# Substitutions in a minibinder against a multi-ubiquitin domain-containing protein

The target is a multi-ubiquitin domain-containing protein from Oceanidesulfovibrio, possibly just one domain of it.

Target sequence: MIVRYEPDGDEKVIPKPNTVQQLLNRLDERAGAVLVIREPSRPLDEDKRRLLTPDLHLRSDDIITLRRVTSRG

Starting binder sequence: PSPKEVREAINLIVEFAETAIEEFEKLKNSGRLSSIPRARAIYLLQNLKYLGLYHPDDPKIKKILARINKALAYLMN

Predicted complex (target, then binder):
Amino acid sequence: MIVRYEPDGDEKVIPKPNTVQQLLNRLDERAGAVLVIREPSRPLDEDKRRLLTPDLHLRSDDIITLRRVTSRG
Amino acid sequence: PSPKEVREAINLIVEFAETAIEEFEKLKNSGRLSSIPRARAIYLLQNLKYLGLYHPDDPKIKKILARINKALAYLMN
């Protein structure tokens, strides 16, 4: 799966974990420090970015953006 | 980060918080605020509150934090 970082613009391609929490653990990210954003990829997503919770399962075609919003960037 | 990047982050926090509050209110008003959607709403709003507190002097952040706290007070009863 593709993981993008904002605002830095970094990108990673990793094997898809089952859940959002597993993704954060693999990337060594703390859930309270980043926004986990699902980019729309299916017609039912209605072209809307959505914020995910850690319990949600990742889809096979997910593109995830991690947005850092701390004072350090 | 540039002032533009900080402004964009603040706008995203506010935008996602507004969406989360609207979805919570829809569930509440339709009687569908059961335990799982309640827990998800609490999680999202607590995280957005935490992220918003990195920008404590921003007027949009102050305003949305008041709305978040009101929603959390209801959700956590």

All structures and binding effects described here are computed predictions, not experimental measurements.

## L48F

What happens when L48, in the binder's second helix, becomes phenylalanine?

Result: L48F is predicted to diminish binding, so leucine stays. Either side chain rests against target L51, but the binder shifts, gaining salt bridges to target K48 and R50 while binder E5 and A9 lose their contacts. The ring may be an awkward fit.

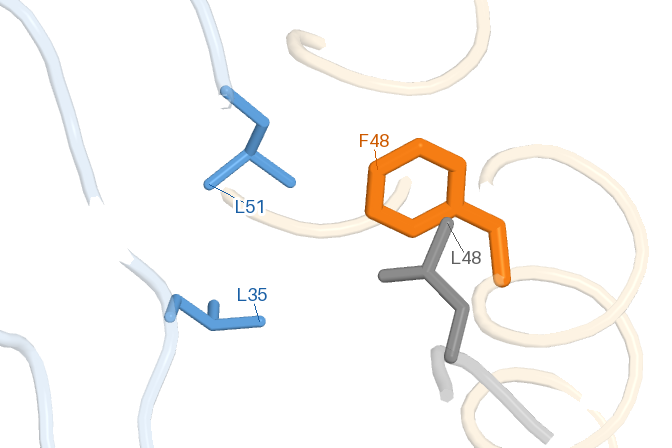
L48F beside target L35 and L51, with the old side chain gray, the new one orange and target residues blue. The close-ups each come from a single predicted structure, whose polar contacts are dashed; the description keeps to bonds found in a majority of the models.

## Y54K

How does lysine compare with tyrosine at binder position 54, late in the second helix?

Result: Y54K is predicted to boost binding greatly and gives the best design so far. Tyrosine lies against target T70, whereas lysine touches and hydrogen-bonds to target S71. The binder moves, and its E22 and E23 form salt bridges with target K48 and R50. L48F produces those same bridges, so the advantage may owe more to the flexible, polar lysine itself.

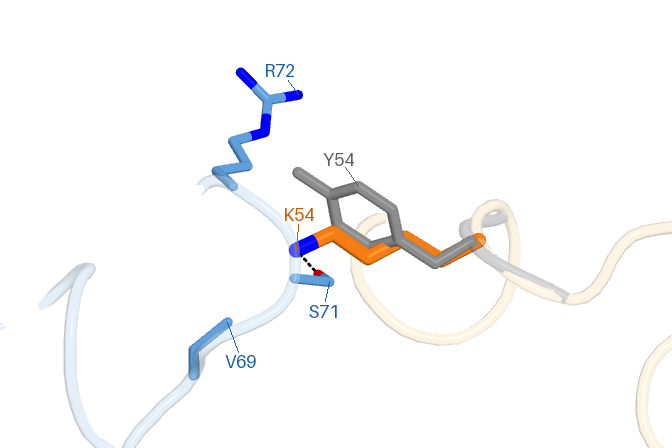
Y54K near target V69, S71 and R72, with the old binder laid onto the new pose.

## F16W

What does tryptophan do in place of F16, in the binder's first helix?

Result: Predicted binding is sharply reduced, and F16W is dropped. Both rings contact target I37, R49, R50 and L51, but the larger one appears to displace the binder, which loses its salt bridges to target K48 and R50.

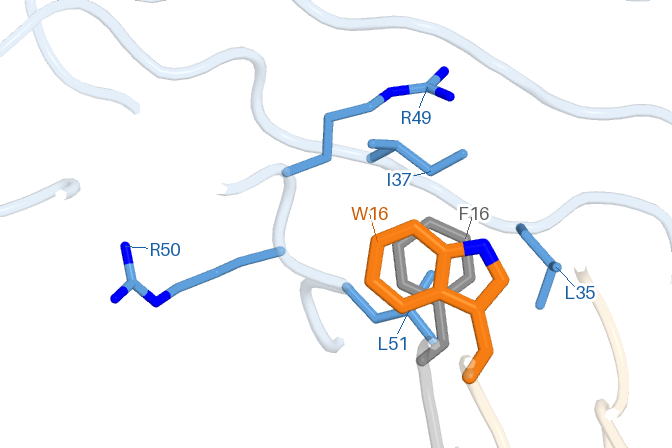
F16W among target L35, I37, R49, R50 and L51.

## Y43N

What if Y43, in the binder's second helix, becomes asparagine?

Result: Y43N is predicted to be very damaging and is set aside. Tyrosine covers target T53 and P54; asparagine keeps T53 and hydrogen-bonds to target D55. Binder R40 meanwhile loses its contacts, including its salt bridge to that aspartate. The new bond probably cannot repay these losses.

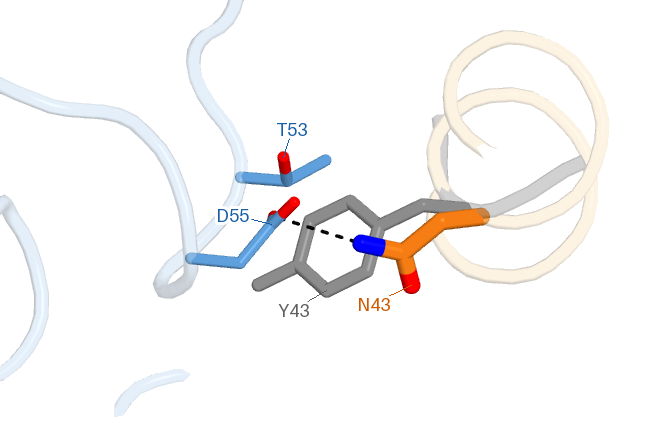
Y43N near target T53 and D55, with the old binder superimposed on the new pose.

## Y43I

How does isoleucine fare at the same binder position?

Result: Y43I is predicted to be tolerated, but without a gain tyrosine stays. Isoleucine holds on to target T53 and gives up P54, and the binder shifts, trading several other contacts. An aromatic ring seems unnecessary here.

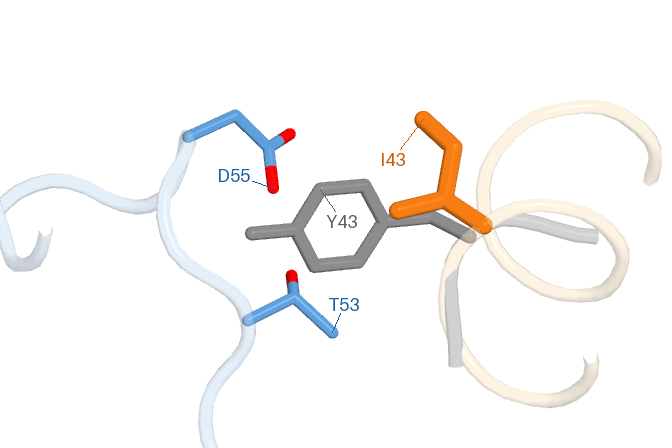
Y43I near target T53 and D55, with the old binder laid onto the new pose.

## F16D

What follows from replacing binder F16 with aspartate?

Result: F16D is predicted to be very harmful and is discarded. No reliable binding arrangement emerges, so its contacts are unknown. Despite the nearby target arginines, a short, charged side chain probably suits the nonpolar target I37 and L51 poorly.

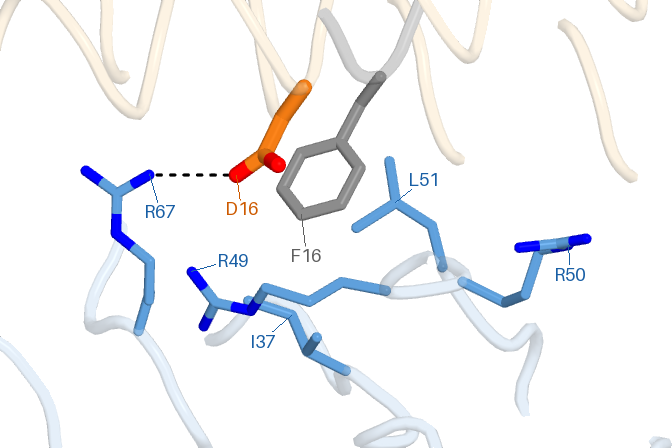
F16D with target I37, R49, R50, L51 and R67.

## Y43H

What is the effect of histidine in place of binder Y43?

Result: Y43H is far inferior by the score, and tyrosine remains. Histidine hydrogen-bonds to target D55 but leaves target T53 and P54. Together with the asparagine and isoleucine variants, this suggests that nonpolar bulk matters more here than a hydrogen bond.

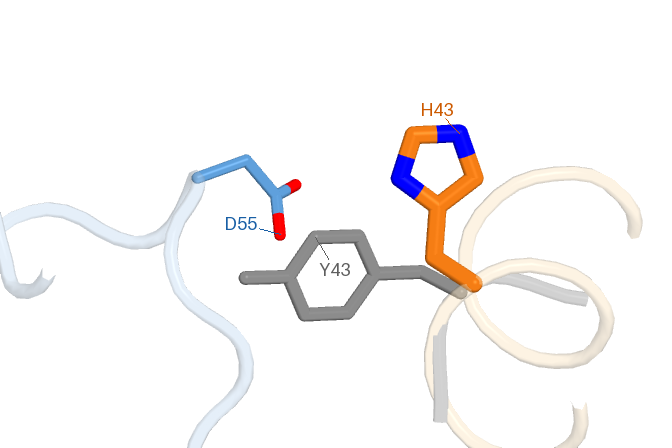
Y43H near target D55, with the old binder superimposed on the new pose.

## L44M

What happens when L44, in the binder's second helix, becomes methionine?

Result: Predicted binding is reduced, so L44M is not kept. Both residues contact target L51 and T53, although binder K54 stops packing against target S71. The contacts explain little; the longer, flexible side chain may fit less snugly.

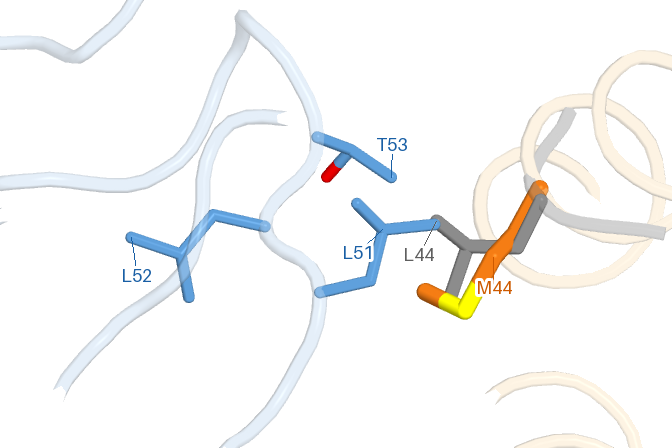
L44M beside target L51, L52 and T53.

## L44A

How does alanine compare with leucine at binder position 44?

Result: L44A is predicted to diminish binding greatly, and leucine stays. Alanine loses target L51 and only grazes T53, while the binder shifts and its salt bridges to target K48 and R50 break. A methyl group is probably too small to fill this space.

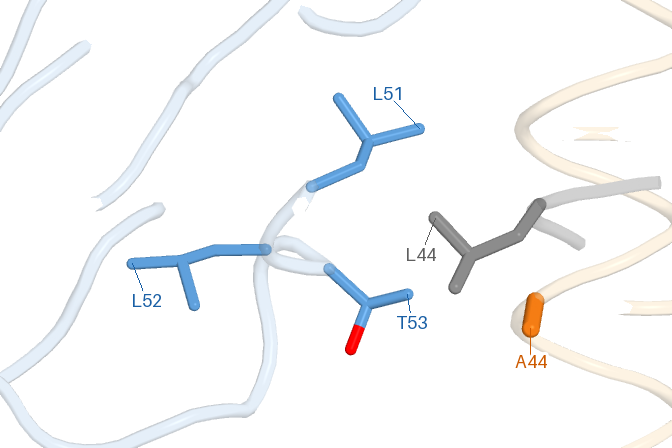
L44A beside target L51, L52 and T53.

## N47K

What does lysine do in place of N47, in the binder's second helix?

Result: N47K is predicted to be advantageous and joins Y54K in the best design so far. Asparagine has no consistent contact with the target, whereas lysine hydrogen-bonds to the backbone of target A31 and V34. Its extra length presumably brings its amino group within reach of their carbonyl oxygens.

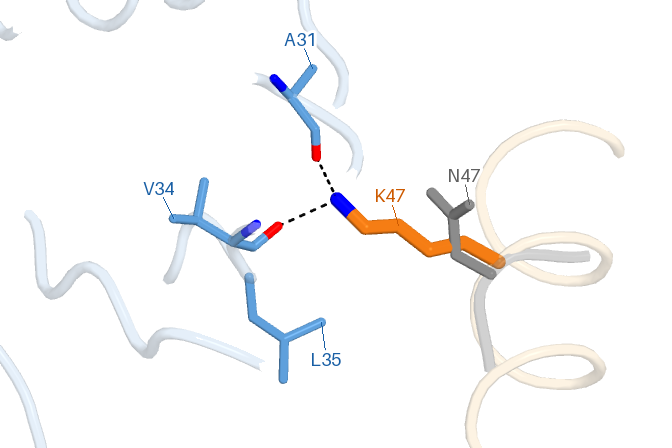
N47K with target A31, V34 and L35.

## L51F

What if the binder's own L51, in the second helix, becomes phenylalanine?

Result: Predicted binding is essentially unchanged, and L51F is not adopted. The ring keeps leucine's contacts with target L35 and V69 and adds target A33. There seems to be room for extra bulk, but little reward for it.

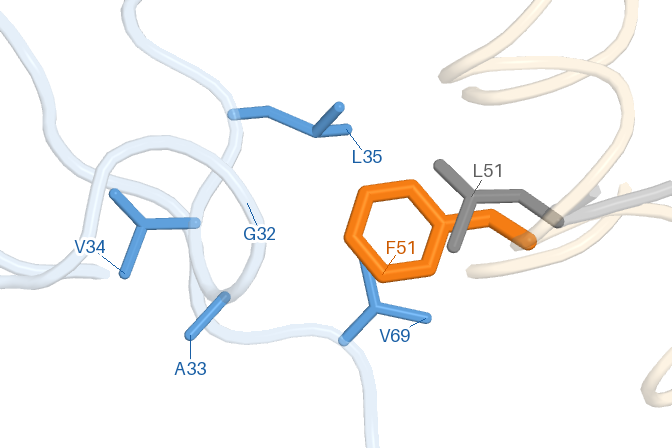
Binder L51F among target G32, A33, V34, L35 and V69.

## L44A with K47 present

How does L44A fare now that the binder carries K47?

Result: L44A is again predicted to be very damaging and is dropped. Leucine sits against target L51 and T53, while alanine merely brushes L51. No other contacts change this time, which points to lost local packing as the cause.

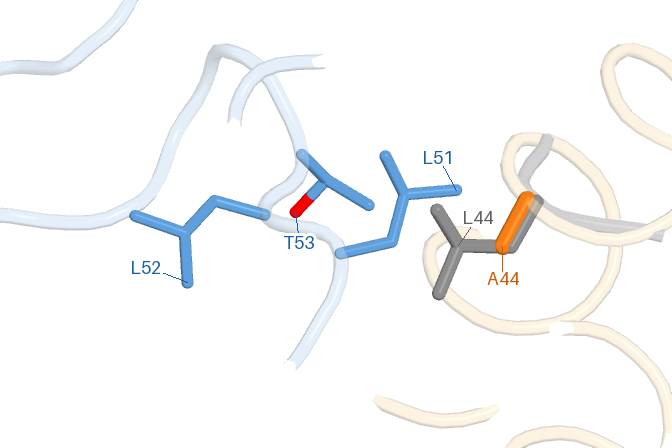
L44A with target L51, L52 and T53.

## F16L

How does leucine compare with phenylalanine at binder position 16?

Result: Predicted binding is improved, and F16L joins Y54K and N47K in the best design so far. Leucine retains the contacts with target I37, R49, R50 and L51. Binder L12 now also reaches target I37, and binder T19 meets target K48 and R50. The smaller nonpolar side chain may let the first helix settle closer.

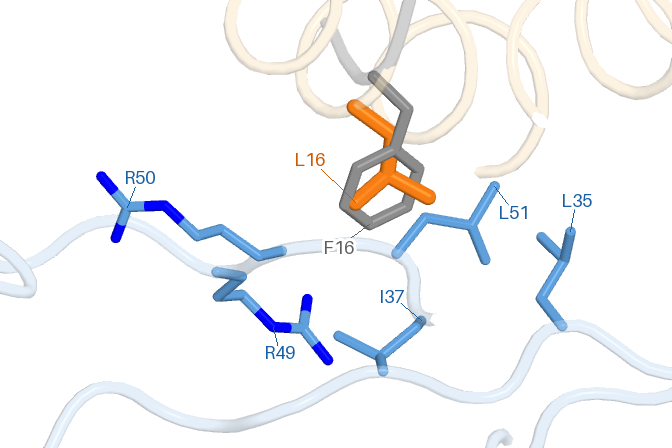
F16L among target L35, I37, R49, R50 and L51.

## T19V

What happens when T19, in the binder's first helix, becomes valine?

Result: T19V is predicted to be harmless but brings no gain, so threonine stays. These similarly shaped residues both lean on target K48 and R50, suggesting that the hydroxyl contributes little.

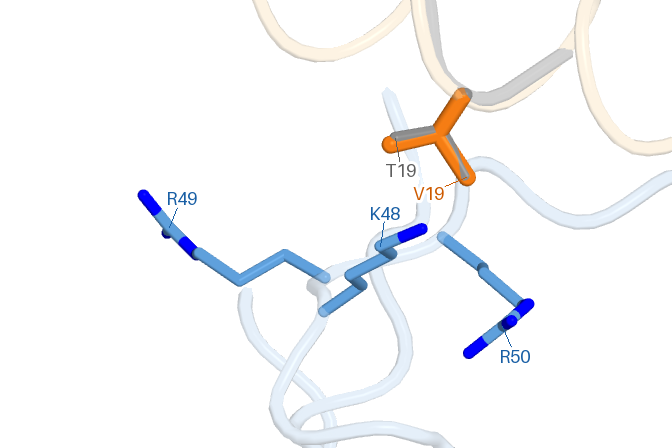
T19V beside target K48, R49 and R50.

## L51Q

What is the effect of glutamine in place of binder L51?

Result: L51Q leaves predicted binding about the same and is not carried forward. Glutamine keeps target V69 but loses target L35, while binder L44 picks up target L52. This position appears to accept polar as well as nonpolar residues.

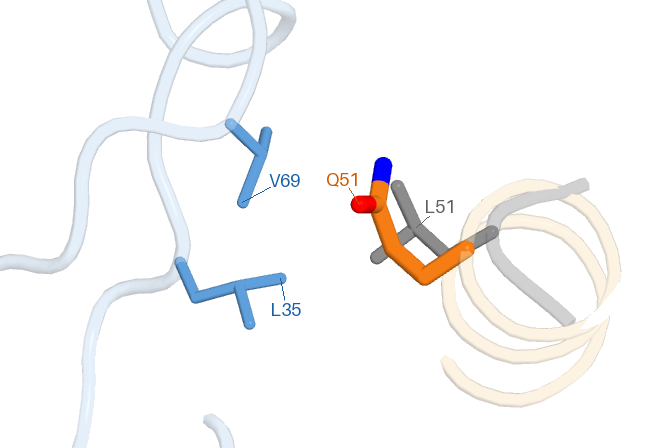
Binder L51Q near target L35 and V69.

## K26H

What if K26, in the binder's first helix, becomes histidine?

Result: K26H is predicted to be tolerated, though lysine is retained. The salt bridge to target E46 disappears, but so does the close approach of binder E23 to that like-charged glutamate. Lost attraction and relieved repulsion may cancel.

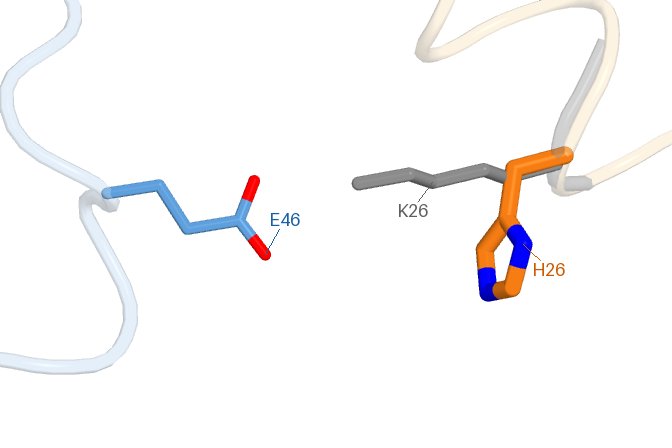
K26H near target E46.

## L44Q

How does glutamine fare in place of binder L44?

Result: Predicted binding is about unchanged with L44Q, and leucine stays. Glutamine preserves the contacts with target L51 and T53 and adds a hydrogen bond to the backbone of target L51. That bond may offset the cost of burying a polar group, a compensation that methionine does not show for its own change of shape.

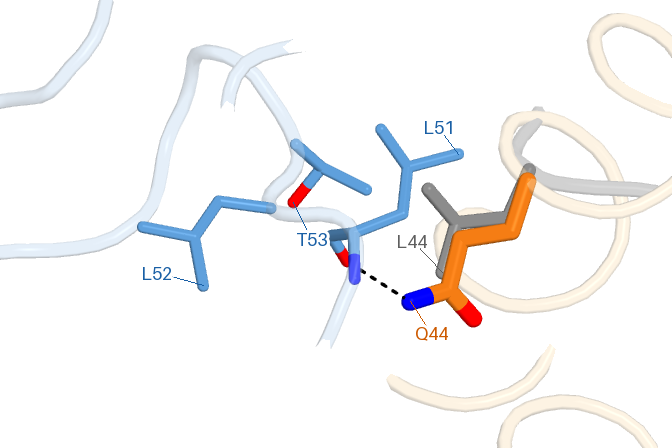
L44Q beside target L51, L52 and T53.

## The overall best design

The best design combines Y54K, N47K and F16L and is predicted to bind far better than the start.

Final binder sequence: PSPKEVREAINLIVELAETAIEEFEKLKNSGRLSSIPRARAIYLLQKLKYLGLKHPDDPKIKKILARINKALAYLMN

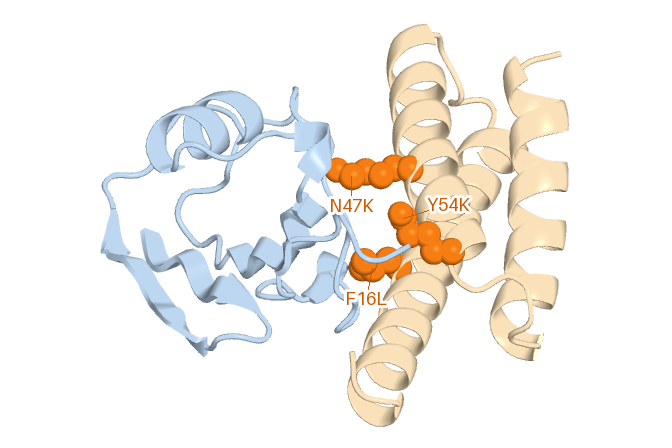
The final complex, with the target pale blue, the binder pale orange and the substituted side chains L16, K47 and K54 as orange spheres.

## What does this target want from a binder?

The predictions favor well-fitted, largely nonpolar side chains against target I37, L51 and T53. Binder position 16 does best with leucine, ahead of phenylalanine. Position 44 takes leucine or glutamine, position 43 tyrosine or isoleucine, and position 48 prefers leucine to phenylalanine.

Around this core, they favor lysine at binder position 47, where it reaches the target backbone, and at 54, although that lysine's contact with target S71 is not evident in the final complex. Binder E22, E23 and R40 pair with target K48, R50 and D55, but no variant tests them directly. Binder positions 19, 26 and 51 accept the substitutions tried.

The predictions argue against tryptophan or aspartate at binder position 16, alanine or methionine at 44, and asparagine or histidine at 43, where a new hydrogen bond appears to be a poor exchange for packing.